# Binder substitutions against the TfoX N-terminal domain-containing protein

The target is a bacterial TfoX N-terminal domain-containing protein; the binder is a 94-residue minibinder.

Target sequence: MAWKKSSEGLKAIFNTALPADPRVKRRQMFGYPSALVNGHLFTGLHEERMVVRLDEAERNELLGVEGACIFEPVPGRPMREYVVLPPSILGDQRALRRWTARALSYVATLPPKGARPTRGTATRKSAAKRPRAAVASASGMTTTGRRRKG

Starting binder sequence: SDFSVTVTLLREEEIENLDGELVTAYYYTAEANGTSYLAEAEVKNGKIEFVGLMQNDDGSIVAYDLDEADEDDDDTSEEYRAIFREVIEDVELQ

Every structure, contact and outcome described here is computed, not measured in a laboratory.

## 1. N56->S + A63->I

In the binder, N56 lies in a loop against the target's R77. A63, on strand 5, rests on the target's M29 and pairs backbone to backbone with G39. With both substitutions, the modelled interface deteriorates sharply, and the starting design remains the template. The prediction settles on no reliable binding arrangement, so there are no new contacts to read. Isoleucine is much bulkier than alanine and may crowd the space near M29, but the pair was not separated.

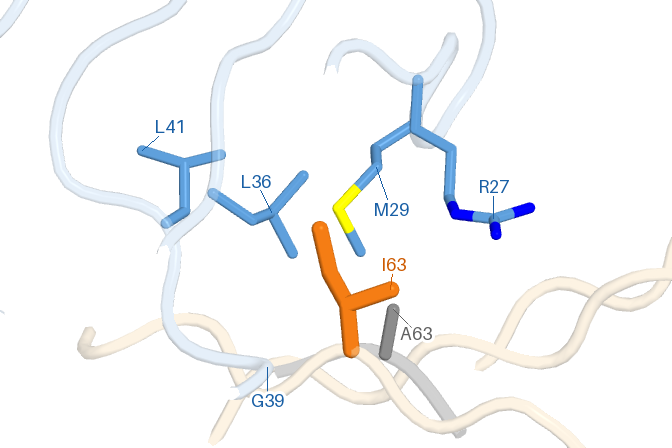
Close-up of A63->I, with the variant laid onto the earlier design's pose: old side chain gray, new one orange, target residues R27, M29, L36, G39 and L41 blue. Throughout, dashed lines are the polar contacts of just the one model drawn; a bond that most other predictions lack is treated as absent in the text.

## 2. G52->A

G52 is on binder strand 4, where it only grazes the target's M29 and F30. Adding a single methyl group here makes the modelled interface deteriorate sharply, and the template is kept. Again no dependable arrangement is predicted. G52's light contacts do not explain so large an effect.

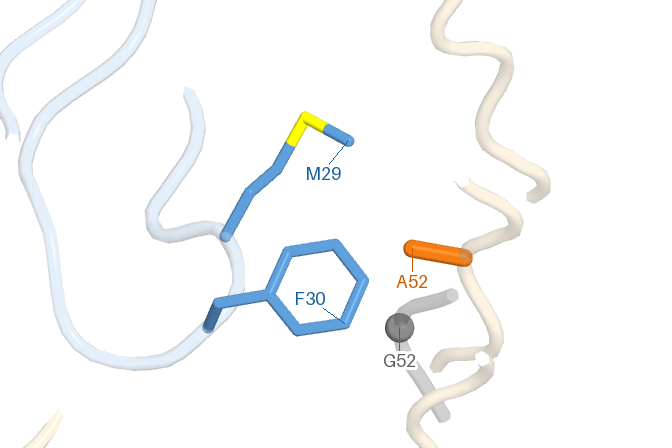
Close-up of G52->A near the target's M29 and F30.

## 3. F3->L + D70->H

Both binder residues are in loops, and neither holds a lasting contact with the target. The modelled interface stays about level with the template, which is not replaced. L3 still finds no partner, while H70 comes just within reach of the target's K113. Little is lost or gained, as might be expected where the original side chains were idle.

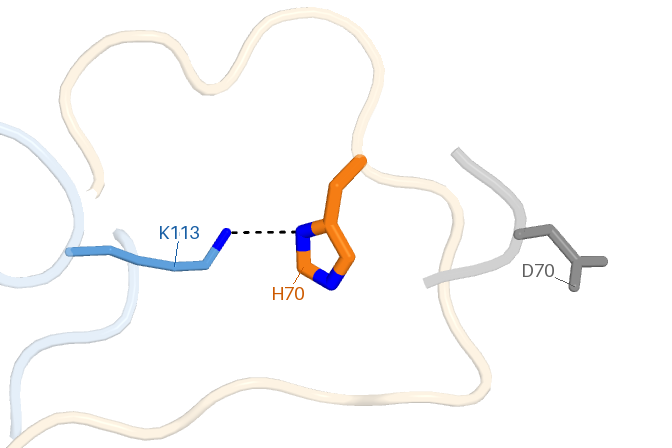
Close-up of D70->H beside the target's K113, with the old binder laid onto the new pose.

## 4. D58->E + E68->K + D74->P

All three binder residues are in loops. D58 forms a salt bridge with the target's R80 and lies against it; E68 brushes K25, and D74 brushes R116. The modelled interface deteriorates, so this variant is set aside. E58 keeps the negative charge but merely skims R80, K68 and P74 touch nothing lasting, and the neighboring D57 no longer rests on R77. Weaker pairing of acids with the target's arginines probably contributes, though the three substitutions cannot be told apart.

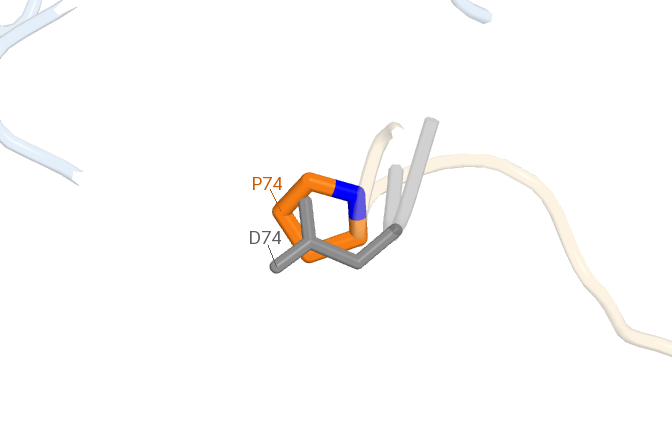
Close-up of D74->P, with the old binder laid onto the new pose; no target residue is close enough to be drawn.

## 5. D58->E + E71->V

D58 again starts from its salt bridge with the target's R80, while E71, another loop residue, has no lasting contact. This variant also deteriorates in the modelled interface, leaving the template as it was. E58 makes only slight contact with R80, and V71 makes none. D57 loses R77, and E16 loses the hydrogen bond its backbone made to Q28. The longer acid seems to suit R80 less well in this setting, but E71->V came with it.

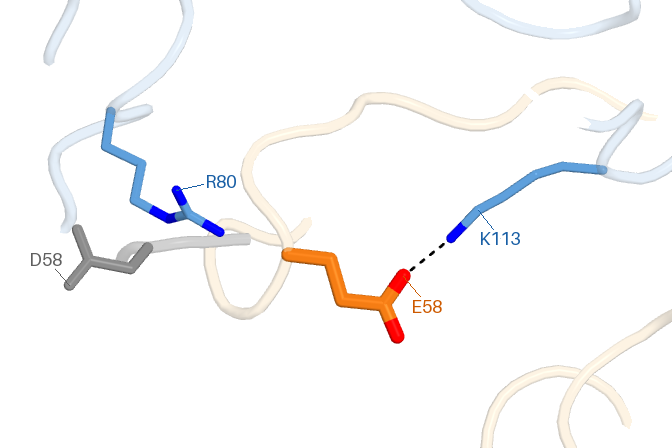
Close-up of D58->E near the target's R80 and K113, with the old binder laid onto the new pose.

## 6. I15->D

I15 is on binder strand 1, a greasy side chain lightly touching the target's polar Q28. Replacing it with aspartate improves the modelled interface, and this variant becomes the template. D15 forms a salt bridge with the target's K5 and a hydrogen bond with Q28. These gains outweigh some losses: D57 lets go of R77, and D58 lies less closely against R80. The likely reason is charge, since an acid suits a lysine that isoleucine cannot pair with.

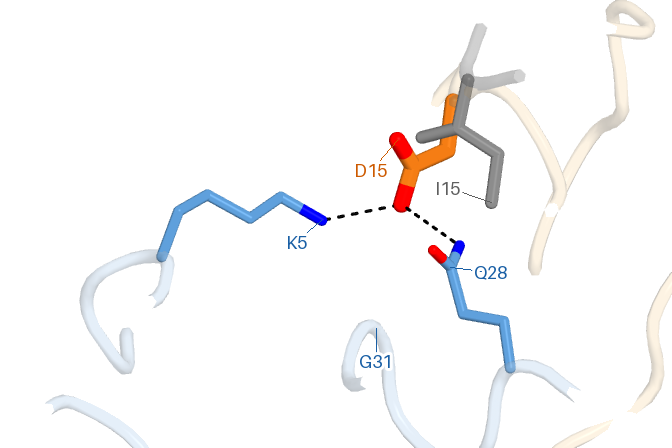
Close-up of I15->D with the target's K5, Q28 and G31.

## 7. E40->N + G52->A

E40, on binder strand 3, lies against the target's F30, and its side chain hydrogen-bonds to that residue's backbone. G52 still only grazes M29 and F30. Together the substitutions improve the modelled interface, and both are carried forward. N40 keeps both of E40's contacts without the charge, and A52 now rests on M29 and F30. Elsewhere, E42 gains a hydrogen bond to Q28, D67 a salt bridge with R27, and D58 closer contact with R80. Alanine's small greasy surface plausibly suits M29 and F30, yet G52->A fared badly alone in the starting design. Whether N40, D15 or both make the difference is unresolved.

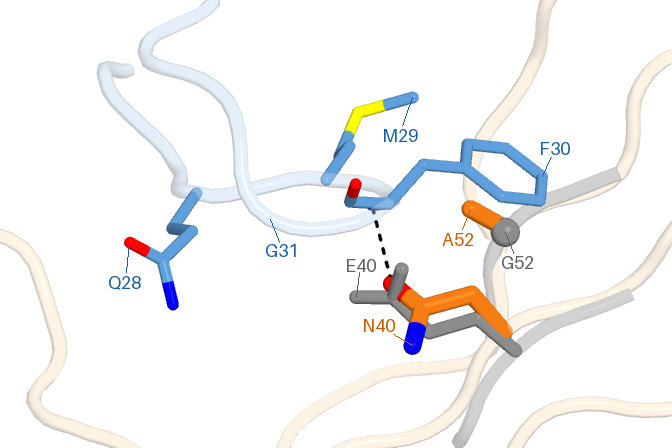
Close-up of E40->N and G52->A with the target's Q28, M29, F30 and G31, the old binder laid onto the new pose.

## 8. D74->G

In the current template, loop residue D74 lightly touches the target's P112. Removing its side chain leaves the modelled interface essentially unchanged, and the template stands. G74 touches P112 just as lightly. The acid's charge appears to do little here, which fits the lack of a charged partner.

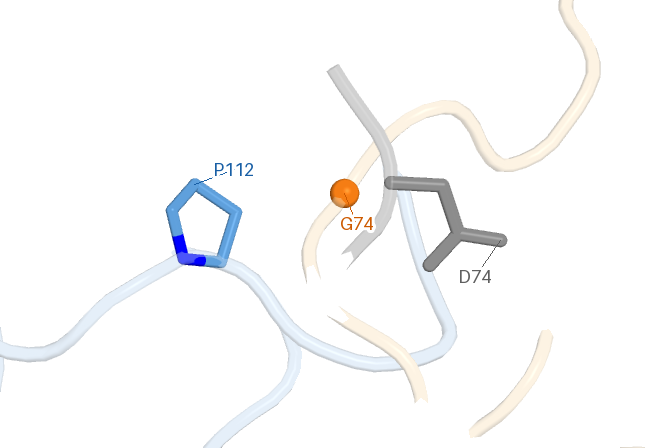
Close-up of D74->G beside the target's P112, with the old binder laid onto the new pose.

## 9. Y64->M + D90->Y

Y64, on binder strand 5, covers the target's G114, A115, R116 and P117, and its side chain hydrogen-bonds to the backbone of R116. D90, on the helix, lies against R146. With both replaced, the modelled interface deteriorates, and the template is retained. Neither M64 nor Y90 keeps a lasting contact, and D67 loses its salt bridge with R27. Methionine lacks tyrosine's ring and hydroxyl, which may matter, but the tyrosine at position 90 also removes a negative charge near an arginine.

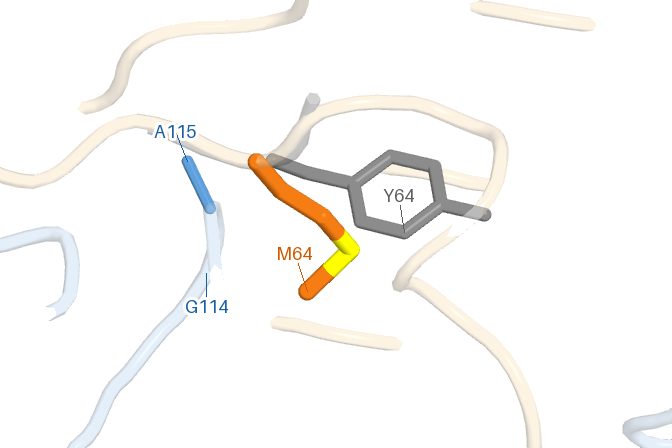
Close-up of Y64->M near the target's G114 and A115, with the old binder laid onto the new pose.

## 10. L38->T + A69->G

L38, on binder strand 3, rests on the target's W3 and F30. A69, in a loop, just meets R116. The modelled interface deteriorates sharply with this pair, so neither substitution is kept. T38 holds F30 but loses W3, and G69 touches nothing lasting. D58 also loses R80, and I61 trades M79 for M29 and F30. Threonine is smaller and more polar than leucine, so it probably offers these aromatic residues a poorer surface; A69->G may share the blame.

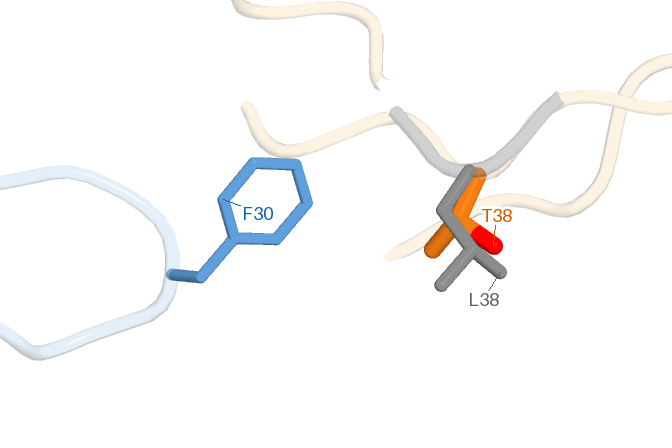
Close-up of L38->T beside the target's F30, with the old binder laid onto the new pose.

## 11. Y28->H + R85->H

Y28 is on binder strand 2 and R85 on the helix; neither has a lasting target contact. Even so, the modelled interface deteriorates sharply, and the template holds. No trustworthy arrangement is predicted. Since neither residue was engaged, the contacts do not explain the result.

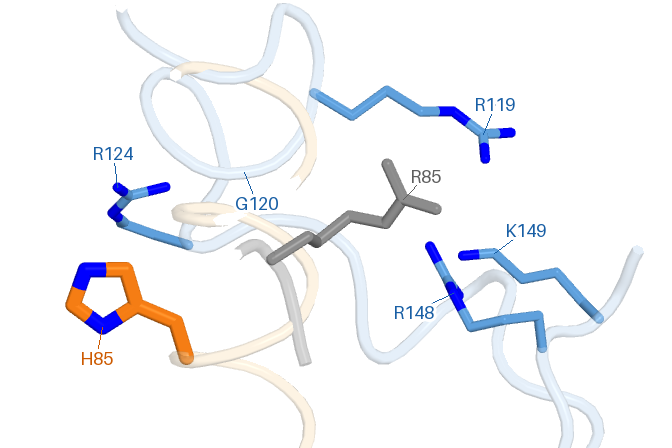
Close-up of R85->H, with the variant laid onto the earlier design's pose and the target's R119, G120, R124, R148 and K149 shown.

## 12. L18->I + V62->I + L93->Y

Loop residue L18 lies across the target's R26, R27, Q28 and P33. V62, on strand 5, rests on K113, and L93, on the helix, skims R146. This combination sharply worsens the modelled interface, and the template is unchanged. I18 loses P33, I62 moves to Y82, and Y93 has no lasting partner. A52 also loses F30, D58 loses R80, and I61 loses its backbone pairing with L41. Isoleucine's different branching may fit less well at position 18, but three substitutions are entangled.

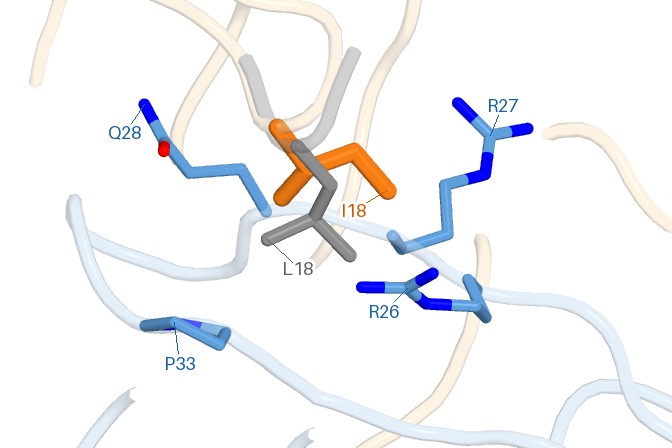
Close-up of L18->I with the target's R26, R27, Q28 and P33.

## 13. R85->G

R85, on the binder's helix, has no lasting contact with the target. Replacing it with glycine nevertheless causes a sharp deterioration in the modelled interface, and the template remains. The prediction again yields no reliable arrangement. This time the substitution stands alone, so position 85 clearly matters to the prediction, though its contacts do not show why.

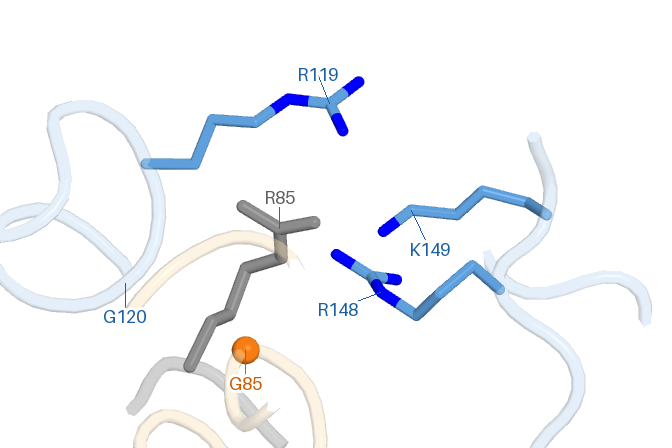
Close-up of R85->G, with the variant laid onto the earlier design's pose and the target's R119, G120, R148 and K149 shown.

## 14. N56->F + D58->E + S60->V

N56 rests on the target's R77. D58 has a salt bridge with R80, and its side chain hydrogen-bonds to that residue's backbone. S60, on strand 5, skims R53, M79 and Y82. The modelled interface improves, and all three substitutions enter the template. F56 covers V74, R77 and M79, V60 rests on R53 and E81, and S36 gains a hydrogen bond to R77. In exchange, E58 only brushes R80 and E81, and D67 loses R27. The larger greasy surface of F56 probably helps beside V74 and M79, although no variant isolates it.

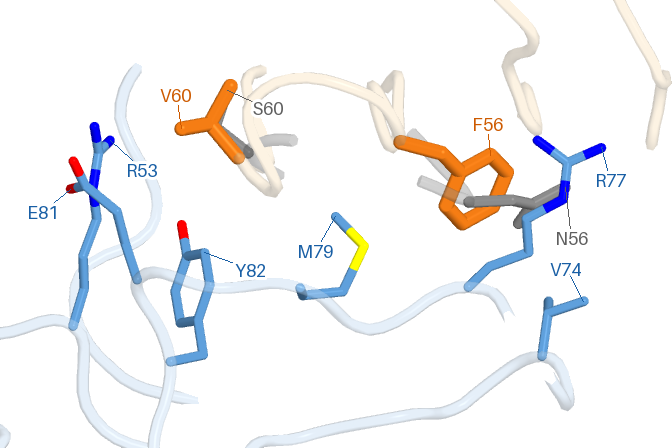
Close-up of N56->F and S60->V with the target's R53, V74, R77, M79, E81 and Y82.

## 15. L18->A + I61->A + D75->A

L18 still covers R26, R27, Q28 and P33. I61, on strand 5, rests on L41, M79 and Y82, with backbone hydrogen bonds to L41 and Y82. Loop residue D75 brushes P112 and A115. Cutting all three to alanine makes the modelled interface deteriorate sharply, and the template stays. A18 merely grazes Q28; A61 keeps L41 but loses M79 and Y82; A75 touches nothing lasting. T76 also loses its hydrogen bond to the backbone of G114. Lost greasy surface is the likely reason, without showing which position costs most.

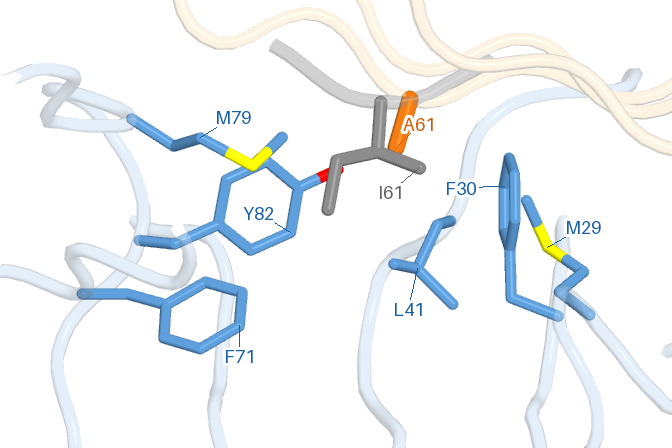
Close-up of I61->A with the target's M29, F30, L41, F71, M79 and Y82.

## 16. R11->K + I61->A + E89->A

R11, on strand 1, hydrogen-bonds through its side chain to the backbone of the target's M1. I61 has the contacts just described, and E89, on the helix, skims R146. The modelled interface is about as good as before, and the template is not replaced. K11 only grazes M1 and T142, A61 keeps L41 and both backbone bonds but not its hold on M79, and A89 has no lasting contact. Y64 gains K113, while F50 loses M29 and M54 loses P73. I61->A is thus tolerated in this company, perhaps because the backbone bonds survive.

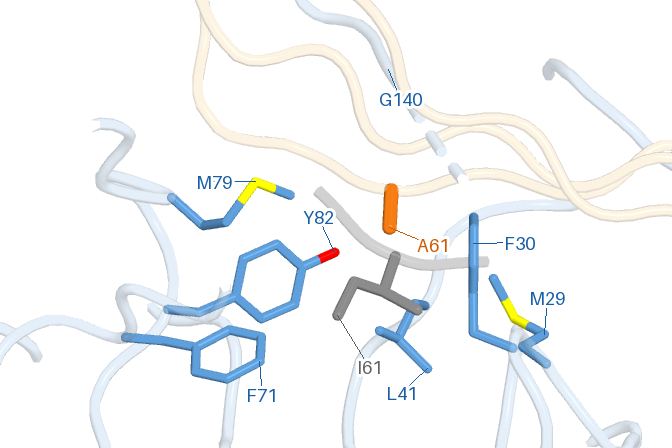
Close-up of I61->A with the target's M29, F30, L41, F71, M79, Y82 and G140.

## The best design and what this target wants

The variant from section 14 is the best overall, and its modelled interface is far better than the starting design's. It carries I15->D, E40->N, G52->A, N56->F, D58->E and S60->V.

Final binder sequence: SDFSVTVTLLREEEDENLDGELVTAYYYTAEANGTSYLANAEVKNGKIEFVALMQFDEGVIVAYDLDEADEDDDDTSEEYRAIFREVIEDVELQ

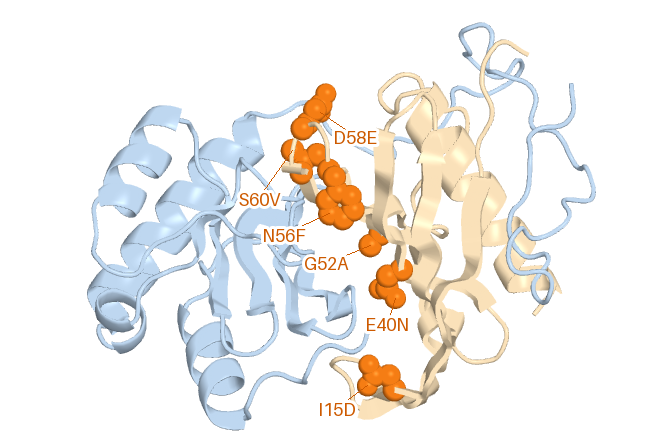
The whole final complex, with the target pale blue, the binder pale orange and side chains that differ from the start shown as orange spheres.

The predictions favor greasy side chains on the binder against the target's W3, M29, F30, V74 and M79. L38, A52, M54 and F56 supply them in the best design. Leucine at 38 looks preferable to threonine, and phenylalanine at 56 accompanies a gain, though both were tested in company. A52 helps only in a suitable background. Leucine at 18 also seems worth keeping, since isoleucine and alanine each appear in much poorer variants, again alongside other changes. I61 is more forgiving, as alanine there is tolerated in one combination.

The target's basic residues favor well-placed acids. The clearest case is D15, which meets K5 and was tested alone. Length matters less predictably: glutamate at 58 accompanies two poorer variants and one better one. Asparagine serves at 40, where it keeps its hydrogen bond to the backbone of F30. Y64 is best left as tyrosine until it is tested alone.

The predictions advise against bulk at A63, though only one paired test supports this, and against replacing R85, where both histidine and glycine accompany sharp losses despite no visible contact. Loop position 74 is freer: glycine there changes almost nothing.